The target was the MJ0042 family finger-like domain-containing protein from Variovorax.

Target sequence: MALEKMLEVLRERLDVEKARDSQKAVWQAFWNEAQKESGKPIPCPFCFVHTNQVNRIIPLPNEGKVARGRCEVCRNEYRWPDADA

Starting nanobody, numbered sequentially along the chain: QVQLQESGGGLVQAGDSLRLSCAASGRTFSNTILGWFRQAPGKEREFVAASNGPFPISDSVKGRFTISRNNAKNTVYLQMNSLKPEDTAVYYCVAFVLSSDGGYKIMQVTDYWGQGTQVTVSS

Predicted structure:
């Protein structure tokens, strides 16, 4: 599932940014909210770790079978496999 | 702006169960995530559960702790079963609230903490 791969990549980014375990849990809580309602933001892990903000990742056009997204605030890009592309 | 009142802590024996309650008052629940953290003596605060799963499973509480929420009463509960001495800690109810700053698309997180309730599990 593409959402499972997106979650994996975003959680790996939390580790790269050296999030504490408590920060990862809170980030996960906001990820869960985004799955319930399409209007709630998929949270940028970079912004969350460094500014305590839940800023929206905006989807970008795929590059082949690779899905992409960009945070509309910090503009970091995230990439994950999308086998259904 | 959000006030949290915890209850239900106490002294119990290993194997016992306890149910913690946290009543939230103030701002609306629609943008608020409620959860539980704990802090054992000499350790940092650690995440226990939040009302909107799923979360990565922690071996320390796997299968023993359950969180539930009553939105009509603005209350979240932590059911703790099969308690162990290692669960001894102060348990904090925490609220995470999102707010925007208008035209910048920024959603700031503010956290509100209860005063904590002591749970002590004797062997």
């Amino acid at each position: 599932m593409a959402l499972e791969k997106m979650l994996e990549v975003l959680r790996e980014r939390l580790d790269v940014e050296k999030a504490r375990d408590s920060q990862k849990a809170v980030w996960q809580a906001f990820w869960n909210e985004a799955q319930k309602e399409s209007g709630k933001p998929i949270p940028c892990p970079f912004c969350f770790v460094h500014t305590n903000q839940v800023n929206r990742i905006i989807p970008l056009p795929n590059e082949g079978k690779v899905a992409r997204g960009r945070c509309e605030v910090c503009r970091n890009e995230y990439r994950w496999p999308d086998a259904d592309a | 702006q959000v006030q949290l009142q915890e209850s239900g802590g106490g002294l119990v024996q290993a194997g016992d169960s306890l149910r913690l309650s946290c009543a939230a008052s103030g701002r609306t629940f629609s943008n608020t995530i409620l959860g539980w953290f704990r802090q054992a003596p000499g350790k940092e605060r650690e995440f226990v559960a939040a009302s909107n799963g799923p979360f990565p499973i922690s071996d320390s509480v796997k299968g023993r702790f359950t969180i539930s929420r009553n939105n009509a009463k603005n209350t979240v509960y932590l059911q703790m079963n099969s308690l162990k001495p290692e669960d001894t800690a102060v348990y904090y109810c925490v609220a995470f609230v999102l707010s925007s700053d208008g035209g910048y698309k920024i959603m700031q997180v503010t956290d509100y903490w209860g005063q904590g309730t002591q749970v002590t599990v004797s062997s």

All structures and binding outcomes described here were computed, not measured in experiments.

## Candidate 1

Following Phe96→Trp and Ile106→Leu in the binder's CDR3, the complex was predicted to be less stable than that of the starting design, which remained the baseline. Trp96 lay against target Val26 and Phe30 as phenylalanine had, and Leu106 still met target Gln53 and Val73. Elsewhere, the backbone of binder Met107 lost its hydrogen bond to target Asn55, while that of binder Asn52 gained one to target Lys36. Leucine's different branching may have disturbed the neighboring backbone, but neither edit was tested alone.

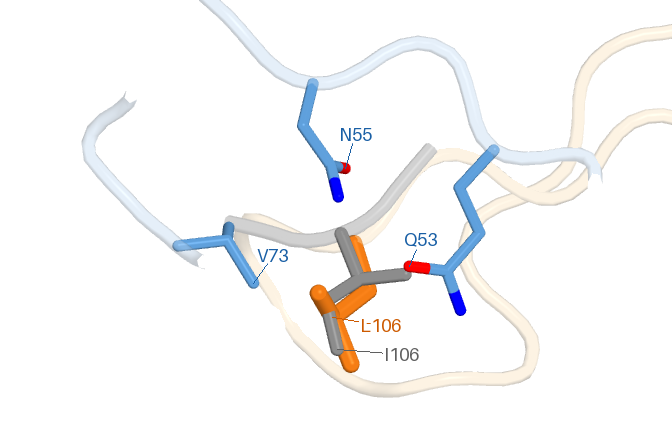
Ile106→Leu, with the old side chain in gray, the new one in orange, and target Gln53, Asn55 and Val73 in blue. These views use one predicted model apiece and draw its polar contacts as dashes; only those that persist from model to model count as bonds in the text.

## Candidate 2

Ile33→Val in CDR1 and Phe96→Tyr in CDR3 weakened the predicted interaction with the target. Valine, one carbon smaller, kept target Ala29 and Phe30 but no longer reached Glu33. Tyr96 retained target Val26 and lost Phe30, a contact that binder Val109 also gave up. A shorter side chain and an added hydroxyl probably fitted this nonpolar patch less closely.

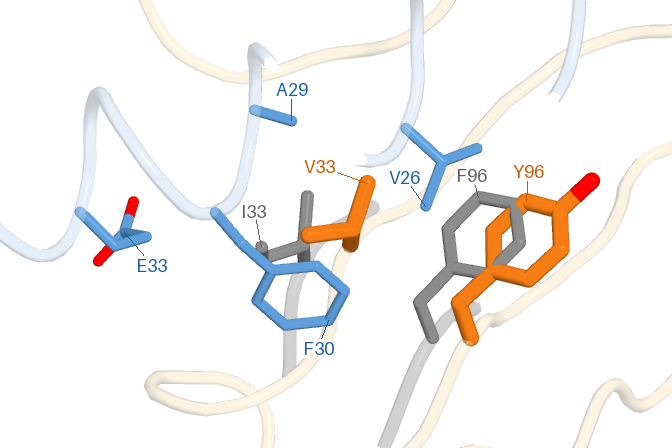
Ile33→Val and Phe96→Tyr beside target Val26, Ala29, Phe30 and Glu33.

## Candidate 3

Introduced into CDR3, Lys105→Tyr and Val109→Tyr gave a predicted affinity that was severely compromised. Lys105 had rested on target Glu72, while Val109 had touched target Phe30 and made backbone hydrogen bonds with target Asn52. The candidate could not be placed reliably on the target, so its new contacts were unknown. Tyrosine may have been too bulky for the space valine occupied.

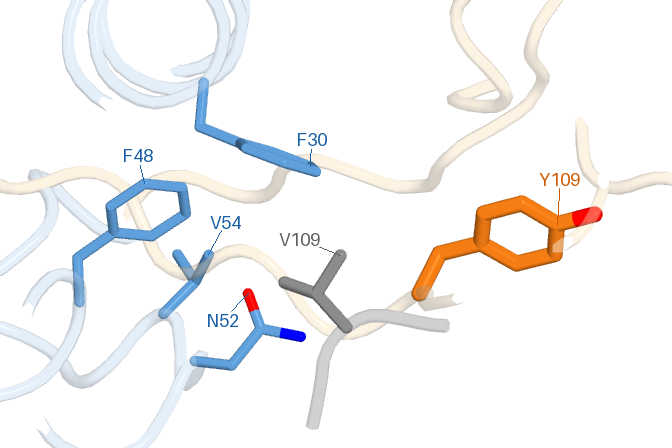
Val109→Tyr laid onto the baseline pose, with target Phe30, Phe48, Asn52 and Val54.

## Candidate 4

The binder carrying Gly53→Ser and Pro56→Val in CDR2 outperformed the baseline in predicted binding. Pro56 had touched only target Gln28, whereas Val56 covered Ala25, Gln28 and Ala29. The backbone hydrogen bond from binder position 53 moved from target Asn32 to Lys36, and binder Pro54 settled against Asn32, although binder Asn52 lost some contacts. Valine plausibly suited the shallow surface formed by the helix's alanines, but its share of the gain could not be separated. Both edits were carried forward as the new baseline.

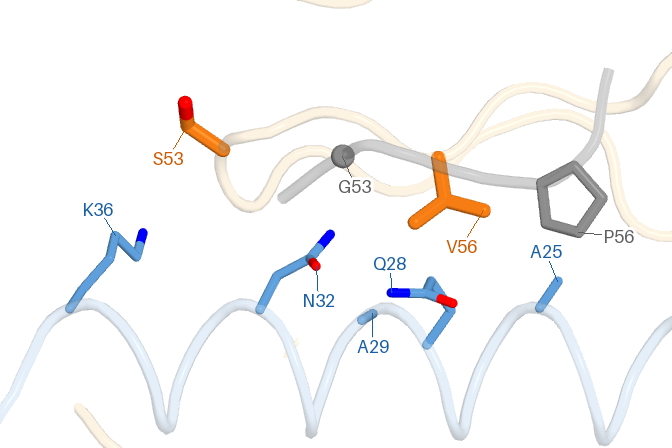
Pro56→Val and Gly53→Ser, with the old binder laid onto the new pose, beside target Ala25, Gln28, Ala29, Asn32 and Lys36.

## Candidate 5

Following Phe96→Trp and Lys105→Pro in CDR3, the modelled complex was more stable. Trp96 kept target Val26 and Phe30 as partners, and Pro105 added target Val73 to the Glu72 contact that lysine had made. Proline restricts the backbone and may have steadied the loop against the target. Because Trp96 had also appeared in the unsuccessful first candidate, tryptophan could not be credited by itself. Both edits joined Ser53 and Val56 in the baseline.

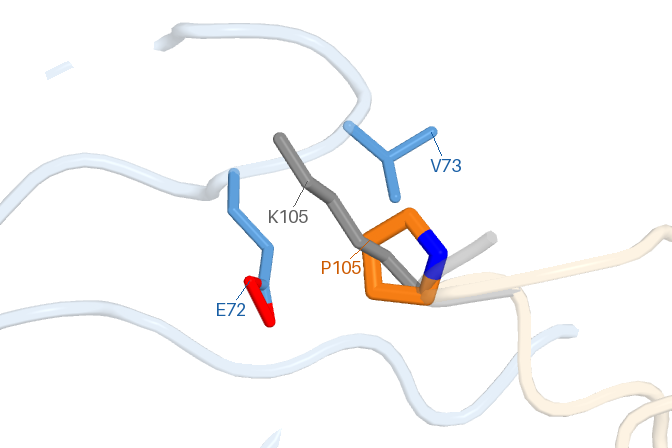
Lys105→Pro next to target Glu72 and Val73.

## Candidate 6

Pro54→Ser in CDR2 and Leu98→Tyr in CDR3 greatly weakened the computed interaction. Pro54 had held target Asn32 through packing and a backbone hydrogen bond, but in a shifted pose serine only grazed it. Tyr98 kept leucine's contact with target Phe30 and lost target Val54, while binder Trp96 left Phe30. A looser CDR2, a larger and more polar residue at 98, or both may have unseated the binder.

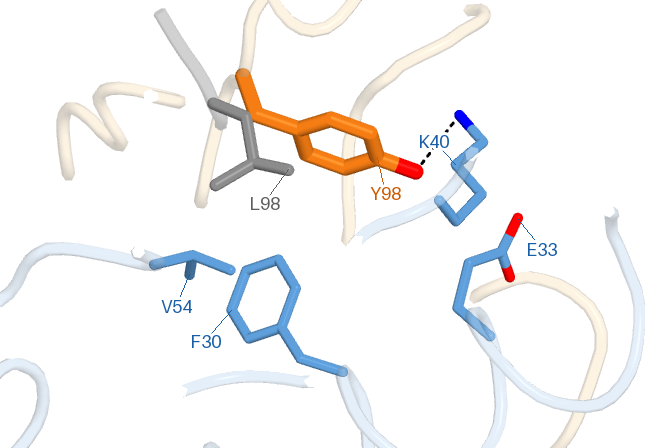
Leu98→Tyr with target Phe30, Glu33, Lys40 and Val54.

## Candidate 7

Introduced into CDR3, Met107→Tyr and Val109→Leu lowered the expected affinity. Tyr107 preserved the backbone hydrogen bonds to target Val54 and Asn55. Leu109 kept valine's contacts with target Phe30, Asn52 and Val54 and also reached Phe48. The contacts did not explain the decline, a reminder that touching more residues need not mean fitting better.

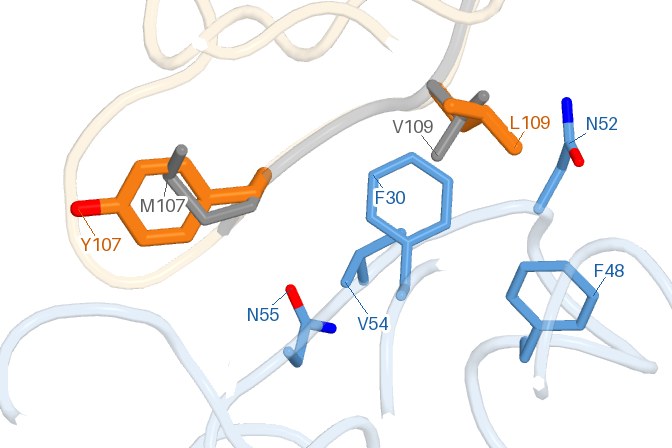
Val109→Leu and Met107→Tyr among target Phe30, Phe48, Asn52, Val54 and Asn55.

## Candidate 8

With Ile33→Phe in CDR1 and Pro54→His in CDR2, the binder underperformed the baseline in modelled binding. It also adopted a different pose. Binder residue 33 left target Ala29, Phe30 and Glu33 for Val26, Phe48 and Asn52, and binder residue 54 left target Asn32 for Phe30 and Val54. The original arrangement may have lacked room for the larger rings.

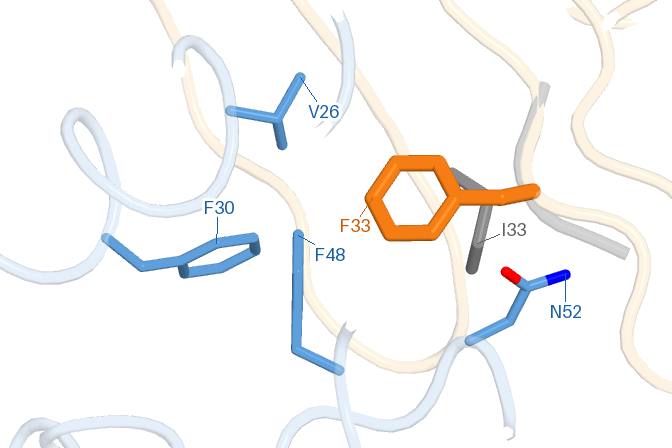
Ile33→Phe, with the old binder superimposed on the new pose, near target Val26, Phe30, Phe48 and Asn52.

## Candidate 9

Following Pro54→Thr in CDR2 and Met107→Tyr in CDR3, the complex was predicted to be about equally stable. The binder sat differently, however, with Thr54 on target Phe30 instead of Asn32. Tyr107 merely brushed target His50, where methionine's backbone had bonded to target Val54 and Asn55. A tie in another pose did not show that the original interface tolerated these edits, and the baseline was kept.

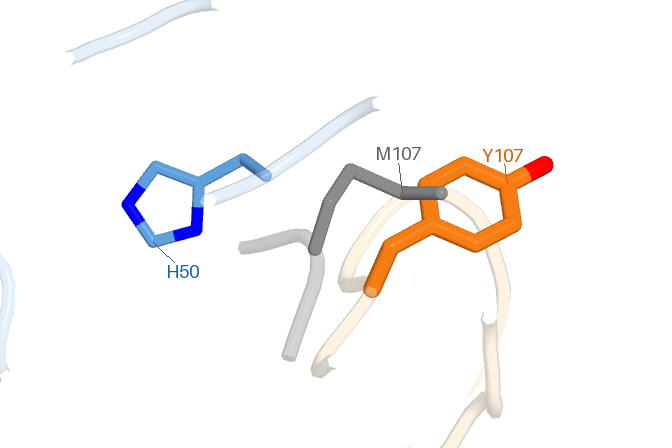
Met107→Tyr near target His50, with the old binder laid onto the new pose.

## Candidate 10

Pro54→Ile in CDR2 and Leu98→Phe in CDR3 sharply weakened the predicted interaction. In a different binding arrangement, Ile54 lay on target Phe30, Pro41 and Val54, away from Asn32. Phe98 met target His50 and Thr51, having vacated leucine's place on Phe30 and Val54. Both new side chains found partners, but hydrophobicity apparently could not substitute for the original fit.

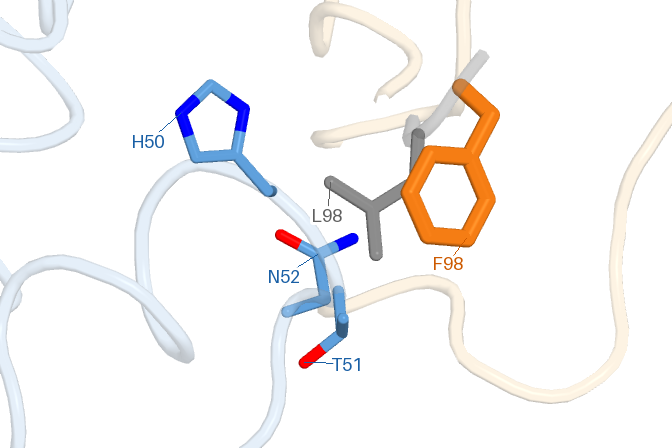
Leu98→Phe beside target His50, Thr51 and Asn52, with the old binder laid onto the new pose.

## Candidate 11

Asn31→Tyr in CDR1 and Pro105→Ser in CDR3 gave a much poorer computed affinity. Binder residue 31 exchanged target Glu33 for Lys40, and the backbone of binder Ser53 lost its bond to target Lys36. Ser105 retained target Glu72 but not Val73. This was consistent with a useful role for the proline ring, although the CDR1 edit could also have been responsible.

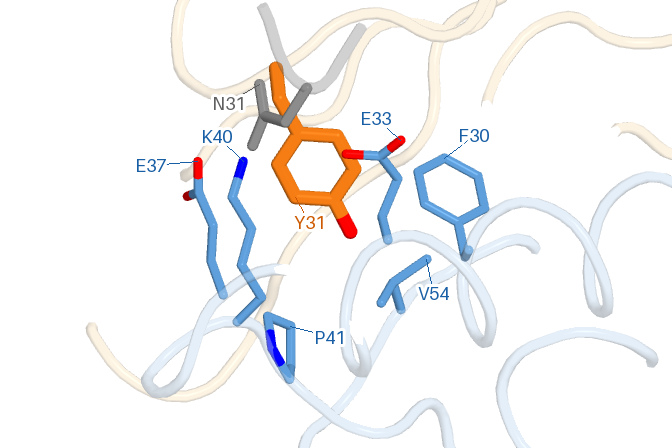
Asn31→Tyr with target residues including Glu33, Glu37 and Lys40.

## Candidate 12

The binder carrying Ile33→Leu in CDR1 and Gln108→Val in CDR3 fell far below the baseline in predicted binding. Gln108 had hydrogen-bonded to target Gln53 and to the backbone of target Thr51 and Asn52. Valine, whose side chain cannot make such bonds, found no lasting contact, and neighboring binder Val109 lost its backbone pairing with target Asn52. Leu33 also lost target Glu33. Removing the polar network was a likely cause, though not an isolated one.

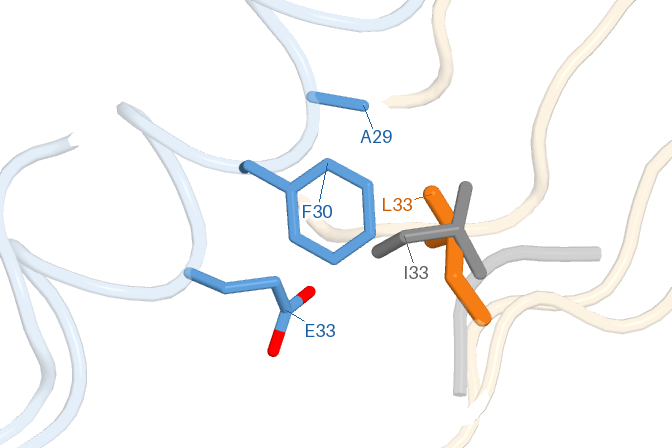
Ile33→Leu beside target Ala29, Phe30 and Glu33.

## Candidate 13

Following Pro54→Arg in CDR2 and Val109→Tyr in CDR3, the modelled complex was less stable. In a new pose, Arg54 left target Asn32, lay against Phe30 and Pro41, and formed a salt bridge with Glu33, but also approached the like charge of target Lys40. Tyr109 moved from valine's site to target Gln23, Val49 and His50. The salt bridge apparently did not repay the cost of the rearrangement.

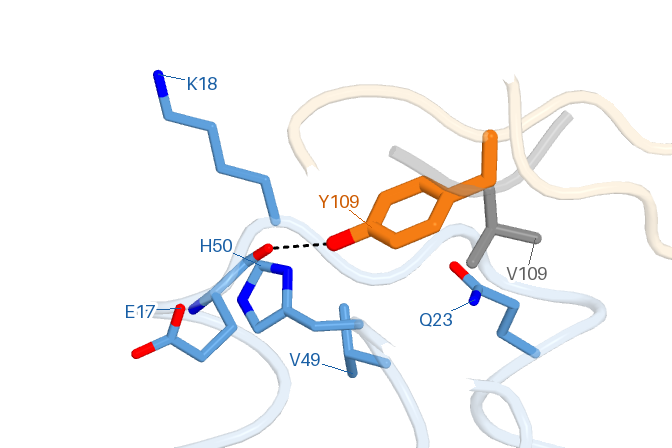
Val109→Tyr, with the old binder superimposed on the new pose, near target residues including Gln23, Val49 and His50.

## Candidate 14

The CDR3 edits Trp96→Tyr and Val109→Tyr greatly weakened the expected interaction. Both original residues had leaned on target Phe30, and no dependable pose emerged once they were replaced. Every candidate with Tyr109 had now lost or changed its pose, whatever the accompanying edit, which suggested that this site could not accommodate the ring.

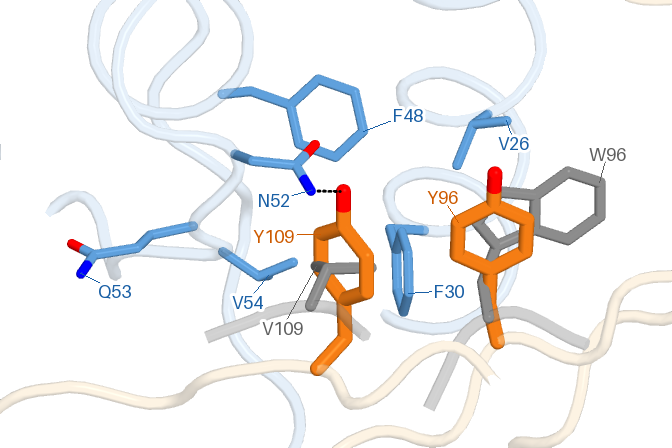
Val109→Tyr and Trp96→Tyr with target Val26, Phe30, Phe48, Asn52, Gln53 and Val54.

## Candidate 15

Introduced into CDR3, Met107→Gly and Gln108→Arg severely compromised the predicted affinity. Gly107 kept the backbone pairing with target Val54 but lost the bond to Asn55. Arg108 only skimmed target Asn52 and Gln53, reproducing none of glutamine's hydrogen bonds. Glycine may have loosened the segment, and arginine, though polar, probably lacked the length and bonding geometry that suited this target loop.

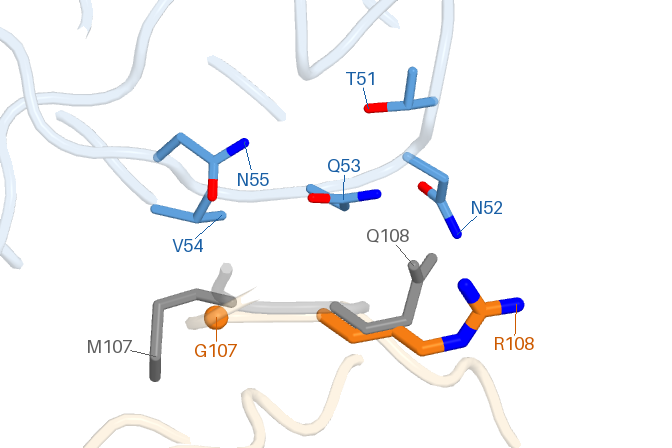
Met107→Gly and Gln108→Arg alongside target Thr51, Asn52, Gln53, Val54 and Asn55.

## Candidate 16

The binder carrying Leu98→Ala and Met107→Gln in CDR3 roughly matched the baseline in computed binding. Its pose was different: Ala98 hardly reached target Asn52, and leucine's packing on target Phe30 and Val54 was gone. The backbone at binder position 107 bonded to target His50 in place of Val54 and Asn55. These sparse contacts did not account for the tie, and neither edit was retained.

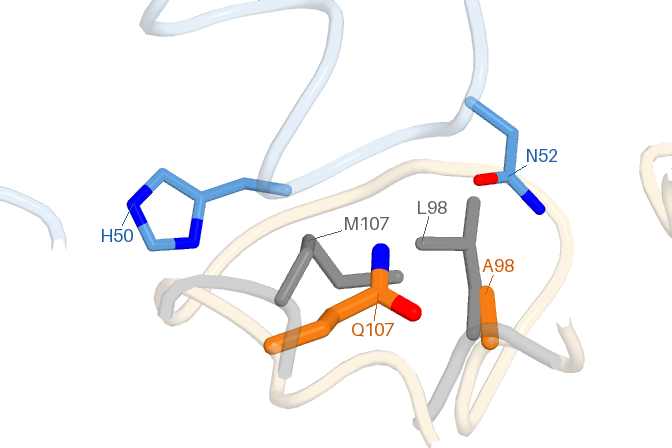
Met107→Gln and Leu98→Ala near target His50 and Asn52, with the old binder laid onto the new pose.

## Candidate 17

Following Trp96→Tyr and Ile106→Ser in CDR3, the complex was predicted to be far less stable. Tyr96 still touched target Val26 and Phe30. Ser106 traded isoleucine's packing on target Gln53 and Val73 for hydrogen bonds to Gln53 and Asn55. Such bonds compete with water and may have been worth less than the lost nonpolar contact, although tyrosine could have shared the blame.

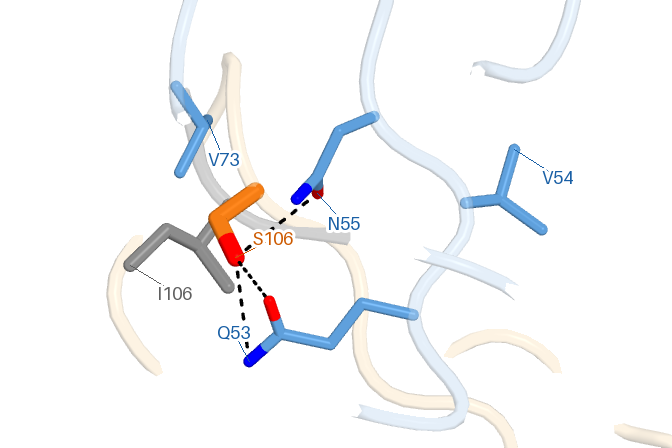
Ile106→Ser with target Gln53, Val54, Asn55 and Val73.

## Candidate 18

Pro54→Leu in CDR2 and Trp96→Tyr in CDR3 left the modelled interaction much weaker. The binder docked differently, with Leu54 on target Phe30, Pro41 and Val54 instead of Asn32. Tyr96 kept target Val26 but exchanged Phe30 for Ser22 and Gln23, hydrogen-bonding to the serine. Every replacement of binder Pro54 had come with a shifted or different pose, suggesting that its ring helped set the shape of CDR2.

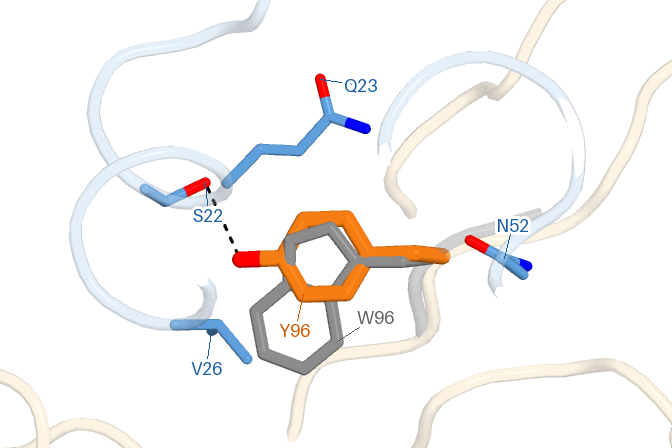
Trp96→Tyr, with the old binder superimposed on the new pose, beside target Ser22, Gln23, Val26 and Asn52.

## Candidate 19

Introduced together, Asn31→Ser in CDR1 and Ala50→Ile in CDR2 reduced the predicted affinity. Ser31 kept the contact with target Glu33. Ala50 had scarcely reached target Ala29, whereas isoleucine pressed against Ala25 and Val26. Meanwhile, binder Val56 lost target Ala29, and binder Ser53 lost its backbone bond to target Lys36. The added bulk may have pushed the rest of CDR2 away from the helix.

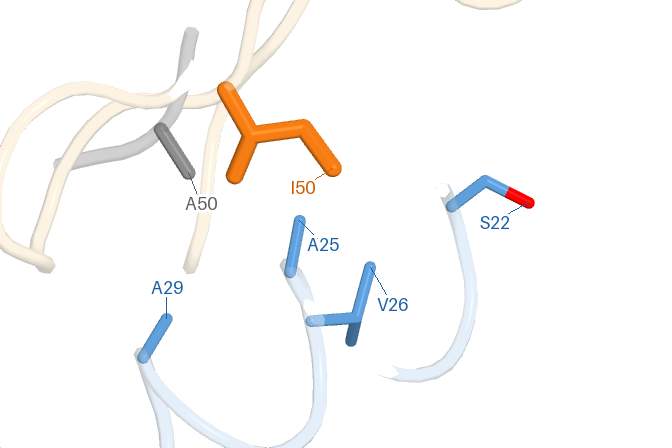
Ala50→Ile beside target Ser22, Ala25, Val26 and Ala29.

## The final design and the target's preferences

The best design was candidate 5, which carried Gly53→Ser, Pro56→Val, Phe96→Trp and Lys105→Pro. It was predicted to bind far better than the starting nanobody, and its interface was modelled with confidence.

Final sequence: QVQLQESGGGLVQAGDSLRLSCAASGRTFSNTILGWFRQAPGKEREFVAASNSPFVISDSVKGRFTISRNNAKNTVYLQMNSLKPEDTAVYYCVAWVLSSDGGYPIMQVTDYWGQGTQVTVSS

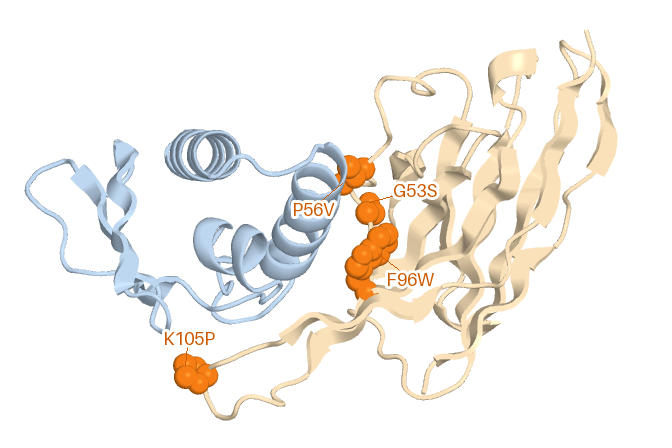
The whole final complex, with the target in pale blue, the binder in pale orange, and side chains that differ from the start as orange spheres.

The predictions favored close nonpolar cover of the target helix around Val26, Ala29 and Phe30, supplied by binder Ile33, Trp96 and Leu98, with framework Phe37 and Phe47 alongside near target Ser22. In CDR2 they favored a small residue at 50, a rigid Pro54, and Ser53 paired with the branched Val56, while binder Asn52 hydrogen-bonded to target Glu33.

Against the target loops, the favored CDR3 placed Pro105 and a nonpolar Ile106 on target Val73. The backbones of binder Met107 and a compact Val109 paired with target Val54 and Asn52, and between them binder Gln108 supplied an amide for further hydrogen bonds.

The predictions argued against tyrosine at binder positions 96 and 109, aromatic rings at 33 and 98, and replacing Pro54, Ile106 or Gln108. Since the edits came in pairs, these preferences remained inferences. Overall, predicted binding improved only when added packing left both the pose and the CDR3 hydrogen bonds intact.